# A helical minibinder against a PaaX-like C-terminal domain

## The starting interface

The starting design is a 73-residue minibinder that lays its first and third helices against the target, a transcriptional repressor PaaX-like C-terminal domain-containing protein from Candidatus Shapirobacteria. Every structure and outcome here comes from computation, not from an assay.

Target sequence: MRQEKFADEERLNDSILISSLGKDGTIGNQDLSDLLVNVYKLTDLNEKYKNYILTVKENKSTKEQLIFHYLNILGNDPQLPFPLLPEWWLGNTAFKHFYKISH

Starting binder sequence: MSYFEQVLYRFKAALKVLKELAKKKGIKNPKVSASLRSLQNALDDADDDDDDDDDIQEFNYYFKKALKELLKQ

Computed backbone of the complex, before any changes:
């Protein structure tokens, strides 16, 4: 049996959390979304995207500053599927601004 | 566009920008070049293979490494 130290640990933690949710055999999208918000700290991540969007709209930053601002947030984003993200998620809006600025 | 294709699109866009910044700044640091090459290879391999969570972790790893080295410049 092969063991990979960090990958095995992460999978076990995620499996434990999902198993706890499914004890009664029913999981709604909102219940799963609330769990994922806590597990991945999506509120904190979303505040960073919100602040990025506000900084873009202020139009007081250089192009390079806006590019590095977004890239530093992206590197910590787990890239969860859109149906699993909460309705207030701003990551896609932030990306649209980044793409327009950089392309 | 599927979920994984959207992830690929974002990281490909980010990779393009990182390469342009490194070129503009004249950066010759082998750690930056190696990290950018590794991210490029990971994205290219993911286009040919099935989706999985290990690919996204690999994208984040090499992306963060390249960004960190570039910001030291």
């Amino acid at each position: 049996m092969r063991q990979e130290k960090f990958a095995d640990e992460e999978r076990l933690n995620d499996s434990i959390l999902i198993s706890s949710l499914g004890k009664d055999g029913t999981i709604g999208n909102q219940d799963l979304s609330d769990l994922l918000v806590n597990v991945y700290k999506l509120t904190d991540l979303n505040e960073k995207y919100k602040n990025y969007i506000l900084t873009v709209k202020e139009n007081k930053s250089t192009k390079e500053q806006l590019i590095f601002h977004y890239l530093n947030i992206l590197g910590n984003d787990p890239q969860l599927p859109f149906p699993l993200l909460p309705e207030w998620w701003l990551g896609n809006t932030a990306f649209k601004h980044f793409y327009k600025i950089s392309h | 566009m599927s979920y994984f294709e959207q992830v690929l699109y974002r990281f490909k866009a980010a990779l393009k920008v990182l390469k342009e910044l490194a070129k503009k700044k004249g950066i010759k640091n082998p750690k930056v070049s190696a990290s950018l090459r590794s991210l490029q290879n990971a994205l290219d391999d993911a286009d040919d293979d099935d989706d999985d969570d290990d690919d996204i972790q690999e994208f984040n790893y090499y992306f963060k490494k390249a960004l960190k080295e570039l910001l030291k410049q």

Helix 1 of the binder spans the site. Its Tyr3, Val7, Arg10 and Phe11 gather around Gln79 in a target loop, its Tyr9 and Ala13 meet the target's Phe95 and Tyr99, and its Lys25 forms a salt bridge with the target's Glu64. Helix 3 runs alongside, covering the target's Phe68, Leu71 and Gly75.

Each round tests a set of substitutions in the parent, the best design so far, and is judged against it.

## The loop edge and the aromatic patch

In round 1, were the binder to take on isoleucine 56 to leucine and lysine 64 to proline, the result would be a large predicted loss of binding. Leu56 does not keep the contact Ile56 makes with the target's Gln79. Pro64 still meets the target's Gly75 but lacks the lysine's hydrogen bond to Asn76. Proline also has no backbone NH and may distort helix 3, which would explain why the binder's Phe63 and Leu70 lose contacts too. The starting design remains the parent.

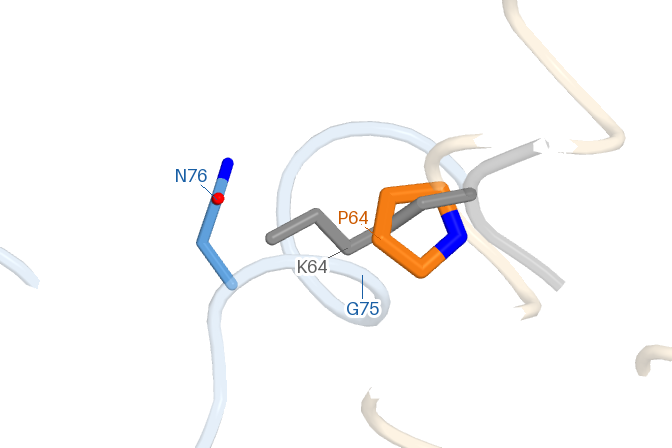
Lysine 64 to proline beside the target's Gly75 and Asn76, with the old side chain gray, the new one orange and target residues blue. In every panel, a dashed line is a polar contact in that particular model; a bond that most other predictions lack is treated as absent in the text.

With alanine 13 to leucine and alanine 14 to isoleucine in round 2, predicted binding comes out far weaker than for the parent. Ile14 settles against the target's Leu71 and Leu74, which the alanine only grazes. Leu13, however, keeps the target's Tyr99 and loses Phe95, and the binder's Tyr9 lets go of both rings. The added bulk probably props helix 1 away from this aromatic patch.

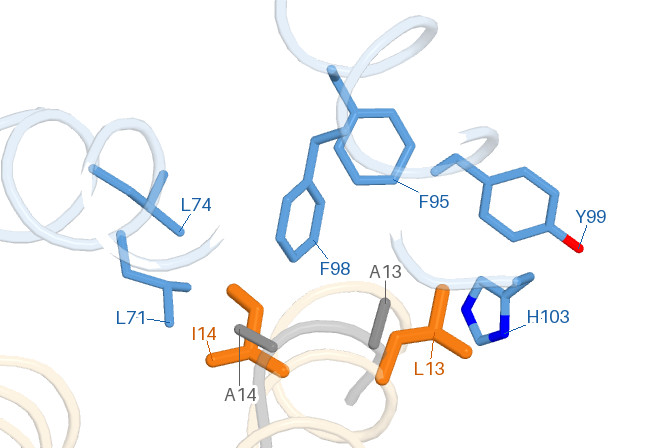
Alanine 13 to leucine and alanine 14 to isoleucine among the target's Leu71, Leu74, Phe95 and Tyr99.

The computed outcome of round 3, tyrosine 3 to tryptophan with alanine 13 to proline, is a large loss of binding. Trp3 preserves the hydrogen bond to the backbone of the target's Gln79, but its packing narrows to Pro81. Pro13 loses the target's Phe95, and the binder's Tyr9 again parts from Tyr99. A proline in mid-helix is the likelier cause, although the pairing leaves that open.

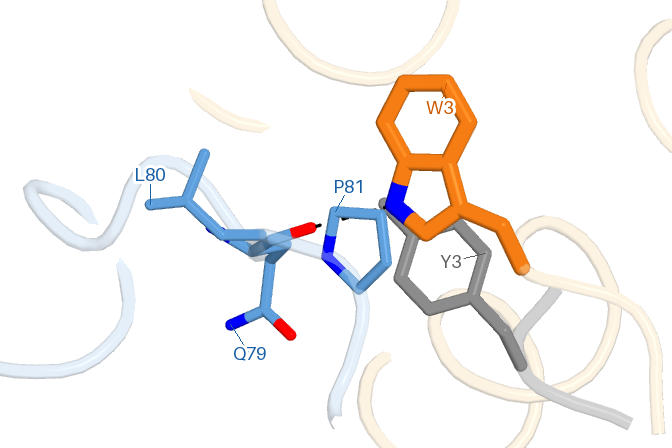
Tyrosine 3 to tryptophan next to the target's Gln79, Leu80 and Pro81.

## Arg10 and the face of helix 3

Were round 4 to bring in arginine 10 to leucine, leucine 67 to arginine and leucine 70 to isoleucine, predicted binding would fall steeply. The variant finds no reliable placement on the target, so only the old contacts offer clues. The binder's Arg10 hydrogen-bonds to the target's Gln79, which a leucine side chain cannot do. Its Leu67 lies against the target's Phe68, Leu71 and Asn72, a largely nonpolar spot unlikely to welcome a charge.

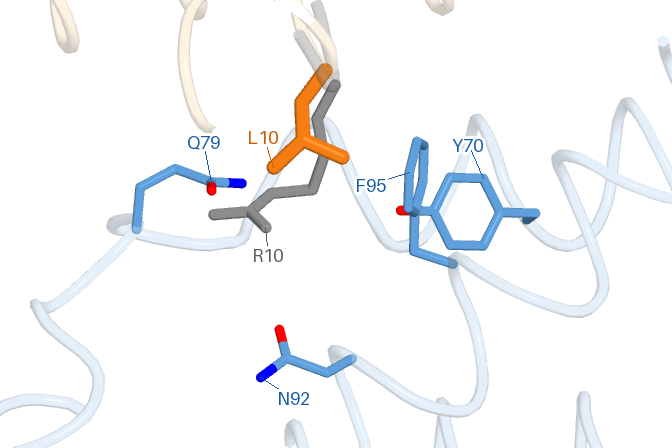
Arginine 10 to leucine, laid onto the parent's pose, near the target's Gln79, Asn92 and Phe95.

With leucine 67 to threonine and leucine 70 to valine in round 5, modelled binding comes out weaker than for the parent. Val70 still reaches the target's Phe68, whereas Thr67 loses that ring and only brushes Leu71 and Asn72. The shorter, more polar threonine seems to leave this patch underfilled.

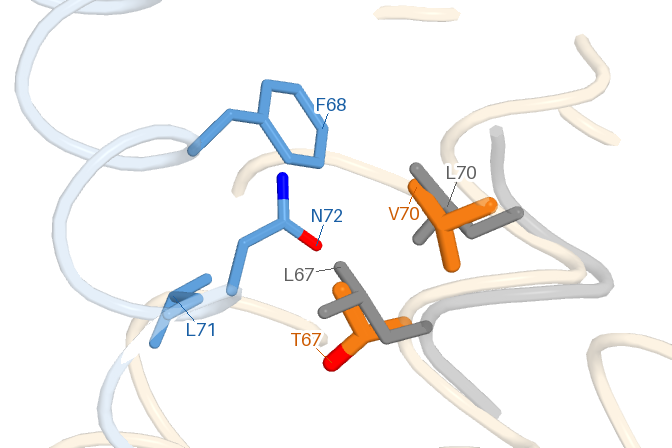
Leucine 67 to threonine and leucine 70 to valine facing the target's Phe68, Leu71 and Asn72.

Round 6 combines tyrosine 3 to asparagine, phenylalanine 11 to glutamine and phenylalanine 63 to tryptophan, and the predicted outcome is a severe loss of binding. No dependable complex emerges. In the parent, Tyr3 covers the target's loop, while Phe11 and Phe63 both press on its Leu74. Polar amides would give up much of that nonpolar surface and tryptophan may crowd what remains, but these effects cannot be separated.

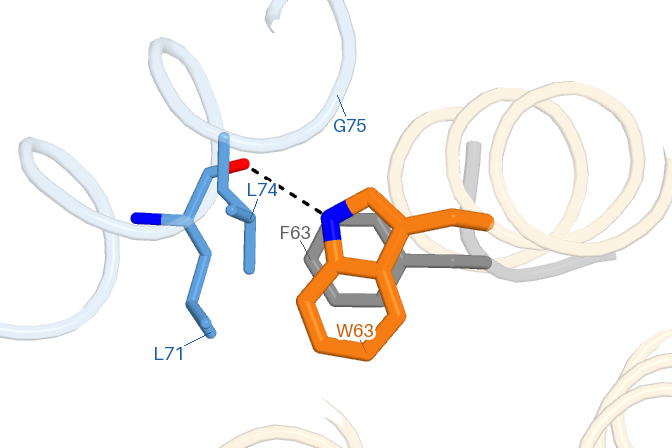
Phenylalanine 63 to tryptophan by the target's Leu71, Leu74 and Gly75.

Were the binder to adopt tyrosine 3 to phenylalanine, asparagine 60 to arginine and leucine 71 to tyrosine in round 7, its expected binding would be far weaker. Asn60 hydrogen-bonds to the backbone of the target's Asp77, and Arg60 extends this to Gly75 and Asn76. Yet Phe3, with no hydroxyl, loses the bond to the target's Gln79 backbone, and the binder's Tyr71 makes no lasting contact with Phe68. The new polar contacts apparently do not compensate.

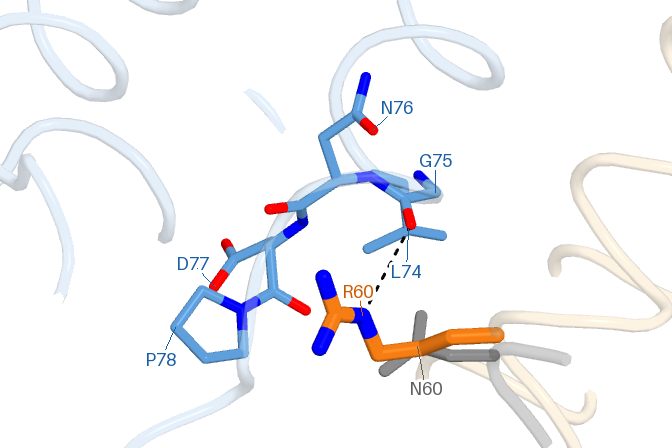
Asparagine 60 to arginine along the target's Gly75, Asn76, Asp77 and Pro78.

With arginine 10 to tyrosine and leucine 71 to lysine in round 8, computed binding comes out far below the parent's. The binder's position becomes uncertain. A rigid tyrosine may be unable to imitate the flexible arginine, which both bonds to the target's Gln79 and leans on its Phe95. The lysine meanwhile puts a charge where a leucine meets the target's Phe68.

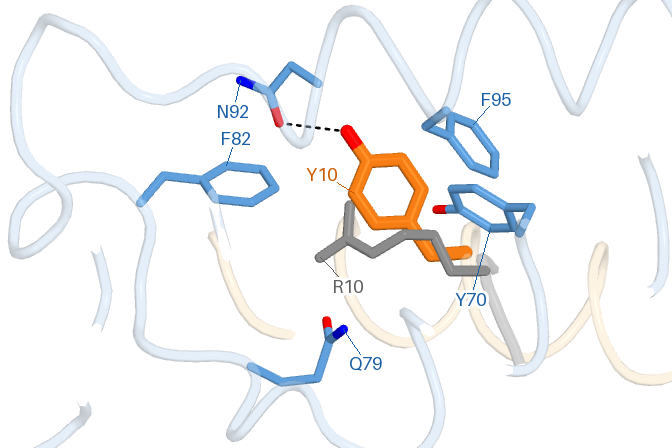
Arginine 10 to tyrosine among the target's Tyr70, Gln79, Phe82 and Phe95.

## Helix 1 over the target's Phe95 and Tyr99

The predicted outcome of round 9, phenylalanine 11 to methionine, alanine 13 to lysine and leucine 67 to phenylalanine, is a large loss of binding. The variant has no convincing bound arrangement. Methionine removes a ring from the target's Leu74 and Gln79, lysine brings length and charge to the spot against its Phe95 and Tyr99, and phenylalanine adds bulk beside its Phe68. Any of these could spoil the fit.

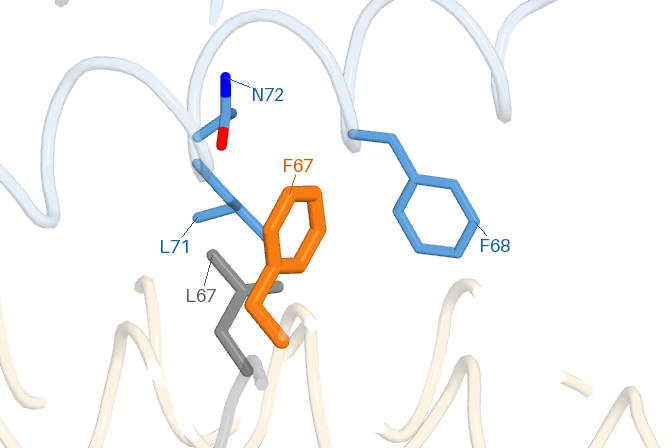
Leucine 67 to phenylalanine opposite the target's Phe68, Leu71 and Asn72.

Were round 10 to introduce arginine 10 to methionine and alanine 13 to leucine, modelled binding would drop sharply. Methionine has much of arginine's reach but cannot replace its hydrogen bond to the target's Gln79. Leu13 still allows a defined complex in round 2, whereas none forms reliably here, suggesting that losing Arg10 adds to the damage.

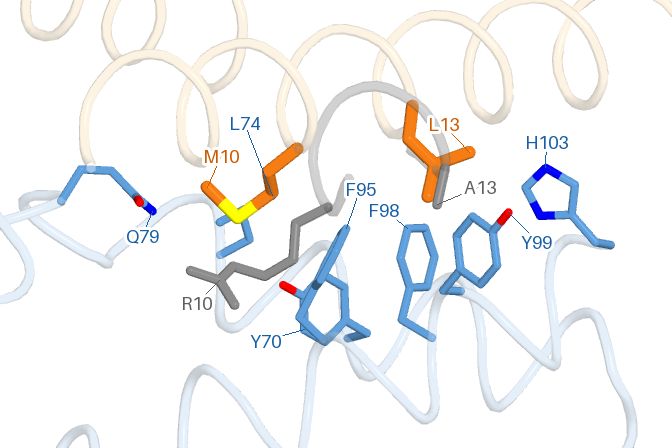
Arginine 10 to methionine and alanine 13 to leucine near the target's Gln79, Phe95 and Tyr99.

With tyrosine 3 to isoleucine, tyrosine 9 to leucine and arginine 10 to valine in round 11, predicted binding comes out much weaker than for the parent. Again the binder cannot be placed with confidence. Each original side chain hydrogen-bonds to the target, at Gln79 or Tyr99, and each replacement is purely aliphatic. Nonpolar surface alone may be too little to hold this end of helix 1 in register.

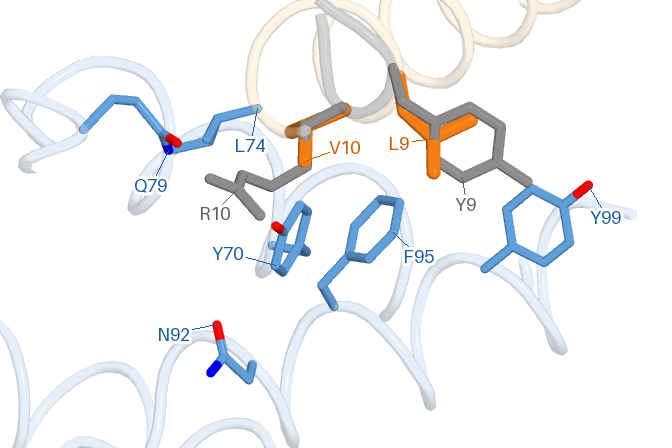
Arginine 10 to valine and tyrosine 9 to leucine by the target's Gln79, Phe95 and Tyr99.

The computed outcome of tyrosine 9 to arginine and lysine 25 to alanine, in round 12, is a heavy loss of binding. Arg9 stays against the target's Phe95 but neither bonds to Tyr99 nor rests on it, and Ala25 gives up the salt bridge to the target's Glu64. Helix 1 thus loses a polar anchor toward each end, and a new bond from the binder's Arg10 to the target's Asn92 seems a poor exchange.

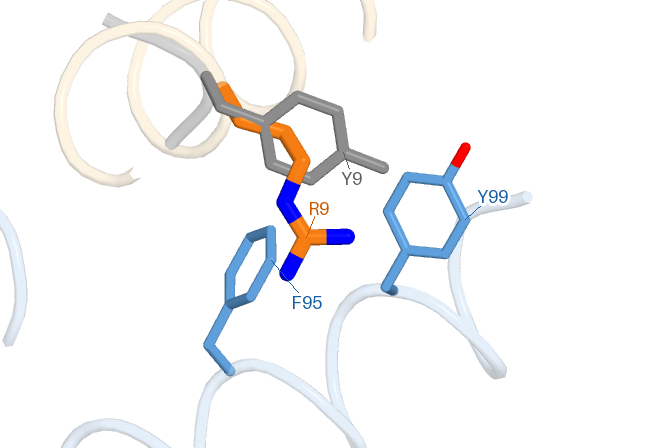
Tyrosine 9 to arginine beside the target's Phe95 and Tyr99.

## Around the target's Phe68 and Leu71

Were the binder to take on leucine 18 to tyrosine and leucine 70 to isoleucine in round 13, the result would be a large predicted loss of binding. The complex is too uncertain to read. In the parent, Leu18 meets the target's Leu71 and Leu70 meets its Phe68. Because valine at binder position 70 keeps that contact in round 5, the bulky tyrosine is the more plausible obstacle.

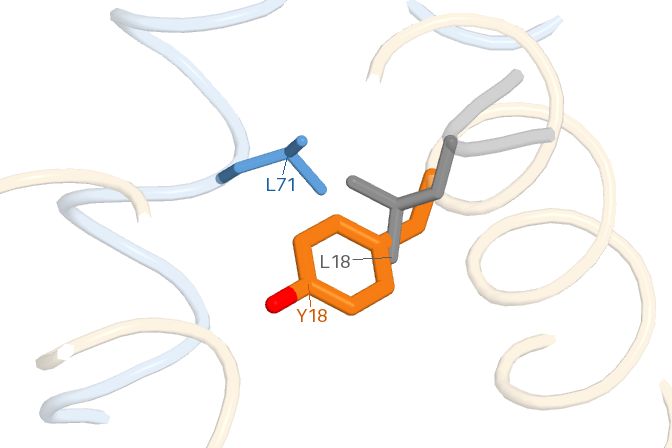
Leucine 18 to tyrosine next to the target's Leu71.

With glutamine 57 to asparagine and leucine 67 to isoleucine in round 14, expected binding comes out far weaker than for the parent. Neither residue at binder position 57 holds a contact. The binder's Ile67 keeps the target's Leu71 and Asn72 but, like threonine earlier, misses Phe68. Branching close to the backbone may cost both the necessary reach, though the contacts do not explain why this loss exceeds that of round 5.

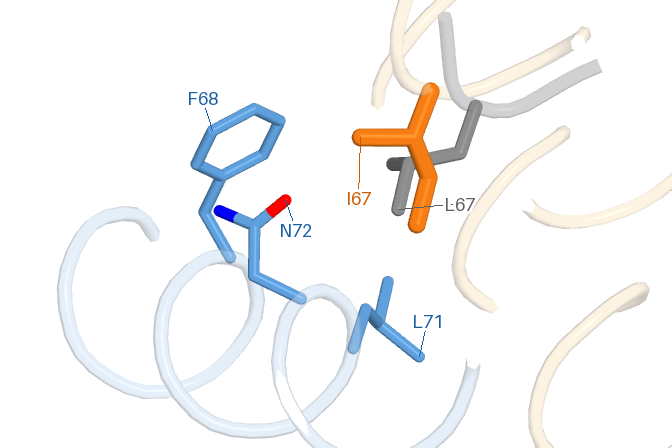
Leucine 67 to isoleucine facing the target's Phe68, Leu71 and Asn72.

The predicted outcome of round 15, leucine 21 to isoleucine with lysine 25 to arginine, is a gain in binding. Ile21 meets the target's Phe68 just as the leucine does. Arg25 retains the salt bridge to the target's Glu64 and also lies against Phe68. Arginine's flat guanidinium group suits a site with an acid beside an aromatic ring, although the isoleucine may share the credit. Both substitutions pass into the new parent.

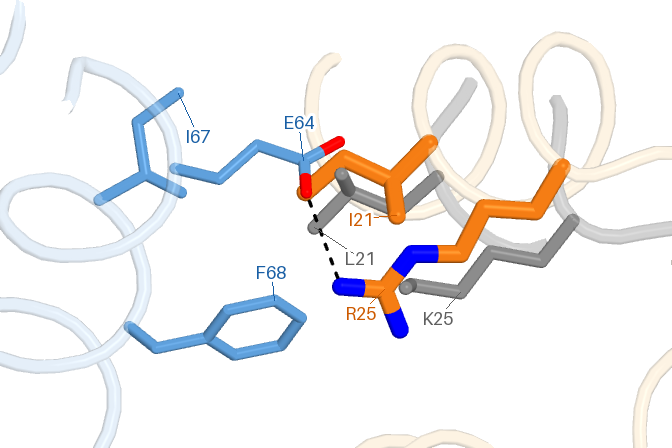
Leucine 21 to isoleucine and lysine 25 to arginine by the target's Glu64, Ile67 and Phe68.

## Along the target's Gln79 loop

Were round 16 to add tyrosine 3 to tryptophan, aspartate 53 to proline and leucine 71 to glutamine, modelled binding would improve. Trp3 keeps the tyrosine's hydrogen bond to the target's Gln79 backbone and rests on Leu80 and Pro81, and the binder's Gln71 still touches the target's Phe68. Pro53 makes no steady contact, but it may help start helix 3, whose first turn can accommodate proline. The contacts do not single out a cause, though tolerance of Trp3 here points further to Pro13 in round 3. All three substitutions are carried forward.

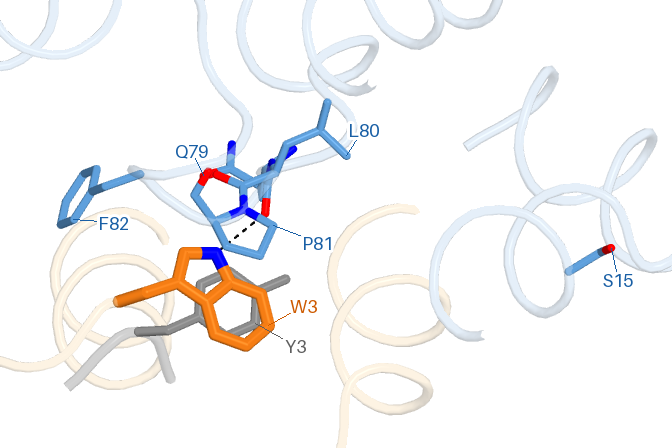
Tyrosine 3 to tryptophan against the target's Gln79, Leu80 and Pro81.

With glutamine 6 to glycine and valine 7 to leucine in round 17, predicted binding comes out weaker than for the parent. Position 6 has no steady contact either way, and Leu7 meets the target's Gln79 as the valine does. Elsewhere, the binder's Ile56 and Asn60 release the target's loop and its Arg25 leaves Phe68. Glycine may loosen helix 1, or the larger leucine may shift the binder. Neither is kept.

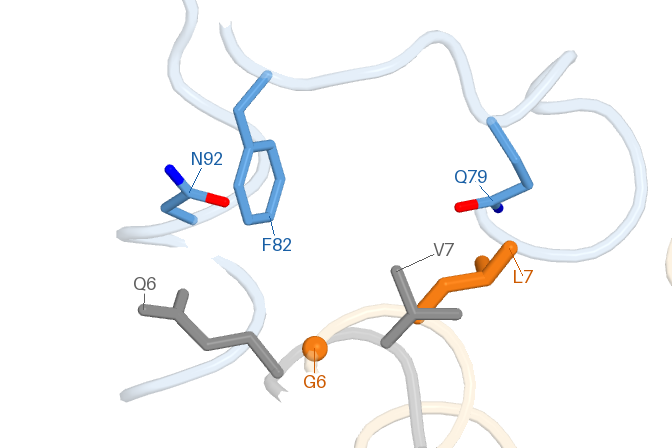
Valine 7 to leucine and glutamine 6 to glycine near the target's Gln79, Phe82 and Asn92.

The computed outcome of round 18, arginine 10 to isoleucine, alanine 14 to leucine and lysine 16 to leucine, is a large loss of binding. As with every replacement of Arg10 so far, no trustworthy placement results. Isoleucine cannot bond to the target's Gln79, Leu14 may overfill the space by its Leu71, Leu74 and Phe98, and Leu16 replaces a lysine that rests on its His103.

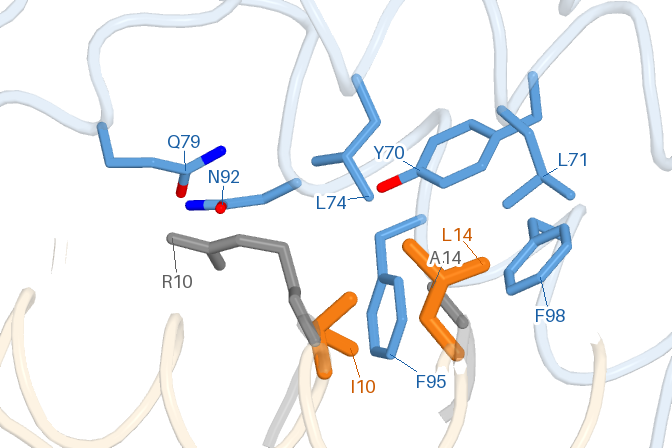
Arginine 10 to isoleucine and alanine 14 to leucine, laid onto the parent's pose, among the target's Leu74, Gln79, Phe95 and Phe98.

Were the binder to take on aspartate 52 to alanine and asparagine 60 to leucine in round 19, the result would be a predicted improvement in binding. Leu60 trades the hydrogen bond to the target's Asp77 backbone for packing against Gly75, where the absence of a side chain leaves room for a nonpolar neighbor. Position 52 stays clear of the target, but alanine may ease repulsion within the binder's run of aspartates. Either could contribute, and both are kept.

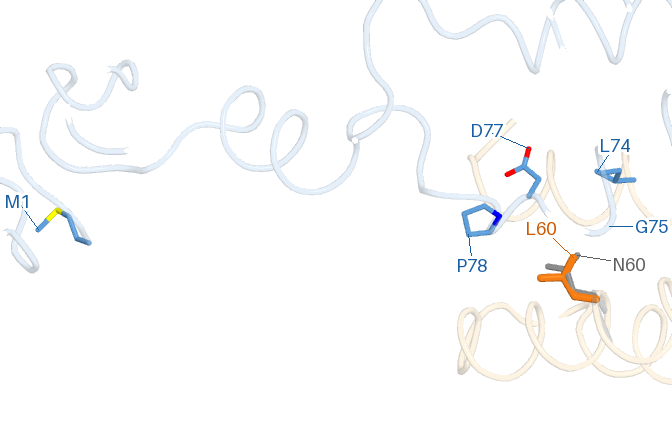
Asparagine 60 to leucine beside the target's Leu74, Gly75, Asp77 and Pro78.

## The whole interface

The round 19 design is the best overall, with a confidently modelled interface and predicted binding far stronger than at the start. It carries Trp3, Ile21, Arg25, Ala52, Pro53, Leu60 and Gln71.

Final binder sequence: MSWFEQVLYRFKAALKVLKEIAKKRGIKNPKVSASLRSLQNALDDADDDDDAPDDIQEFLYYFKKALKELQKQ

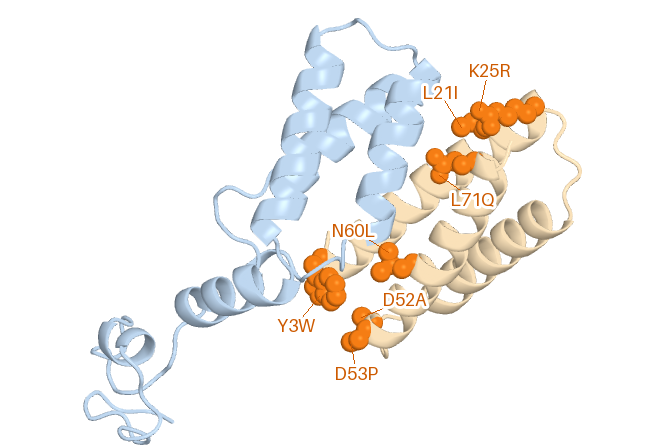
The final complex, with the target pale blue, the binder pale orange and the side chains that differ from the start as orange spheres.

Since substitutions always come in groups, preferences at single positions are inferences. On helix 1, the predictions favor Arg10 bridging the target's Gln79 and Phe95, Tyr9 bonding to its Tyr99, Phe11 against its Leu74, and small alanines at binder positions 13 and 14. Position 3 suits a large aromatic residue over the target's Pro81, although the final design no longer shows its hydrogen bond to the loop.

Along the target's Phe68, Leu71 and Gly75, the predictions favor closely fitted nonpolar side chains: the binder's Leu18, Ile21, Leu60, Phe63 and especially Leu67. Binder position 25 calls for a positive charge facing the target's Glu64, with arginine also covering Phe68. The changes to avoid are replacing Arg10, enlarging the central alanines, shortening or reshaping Leu67, and placing proline or glycine within the body of a contacting helix.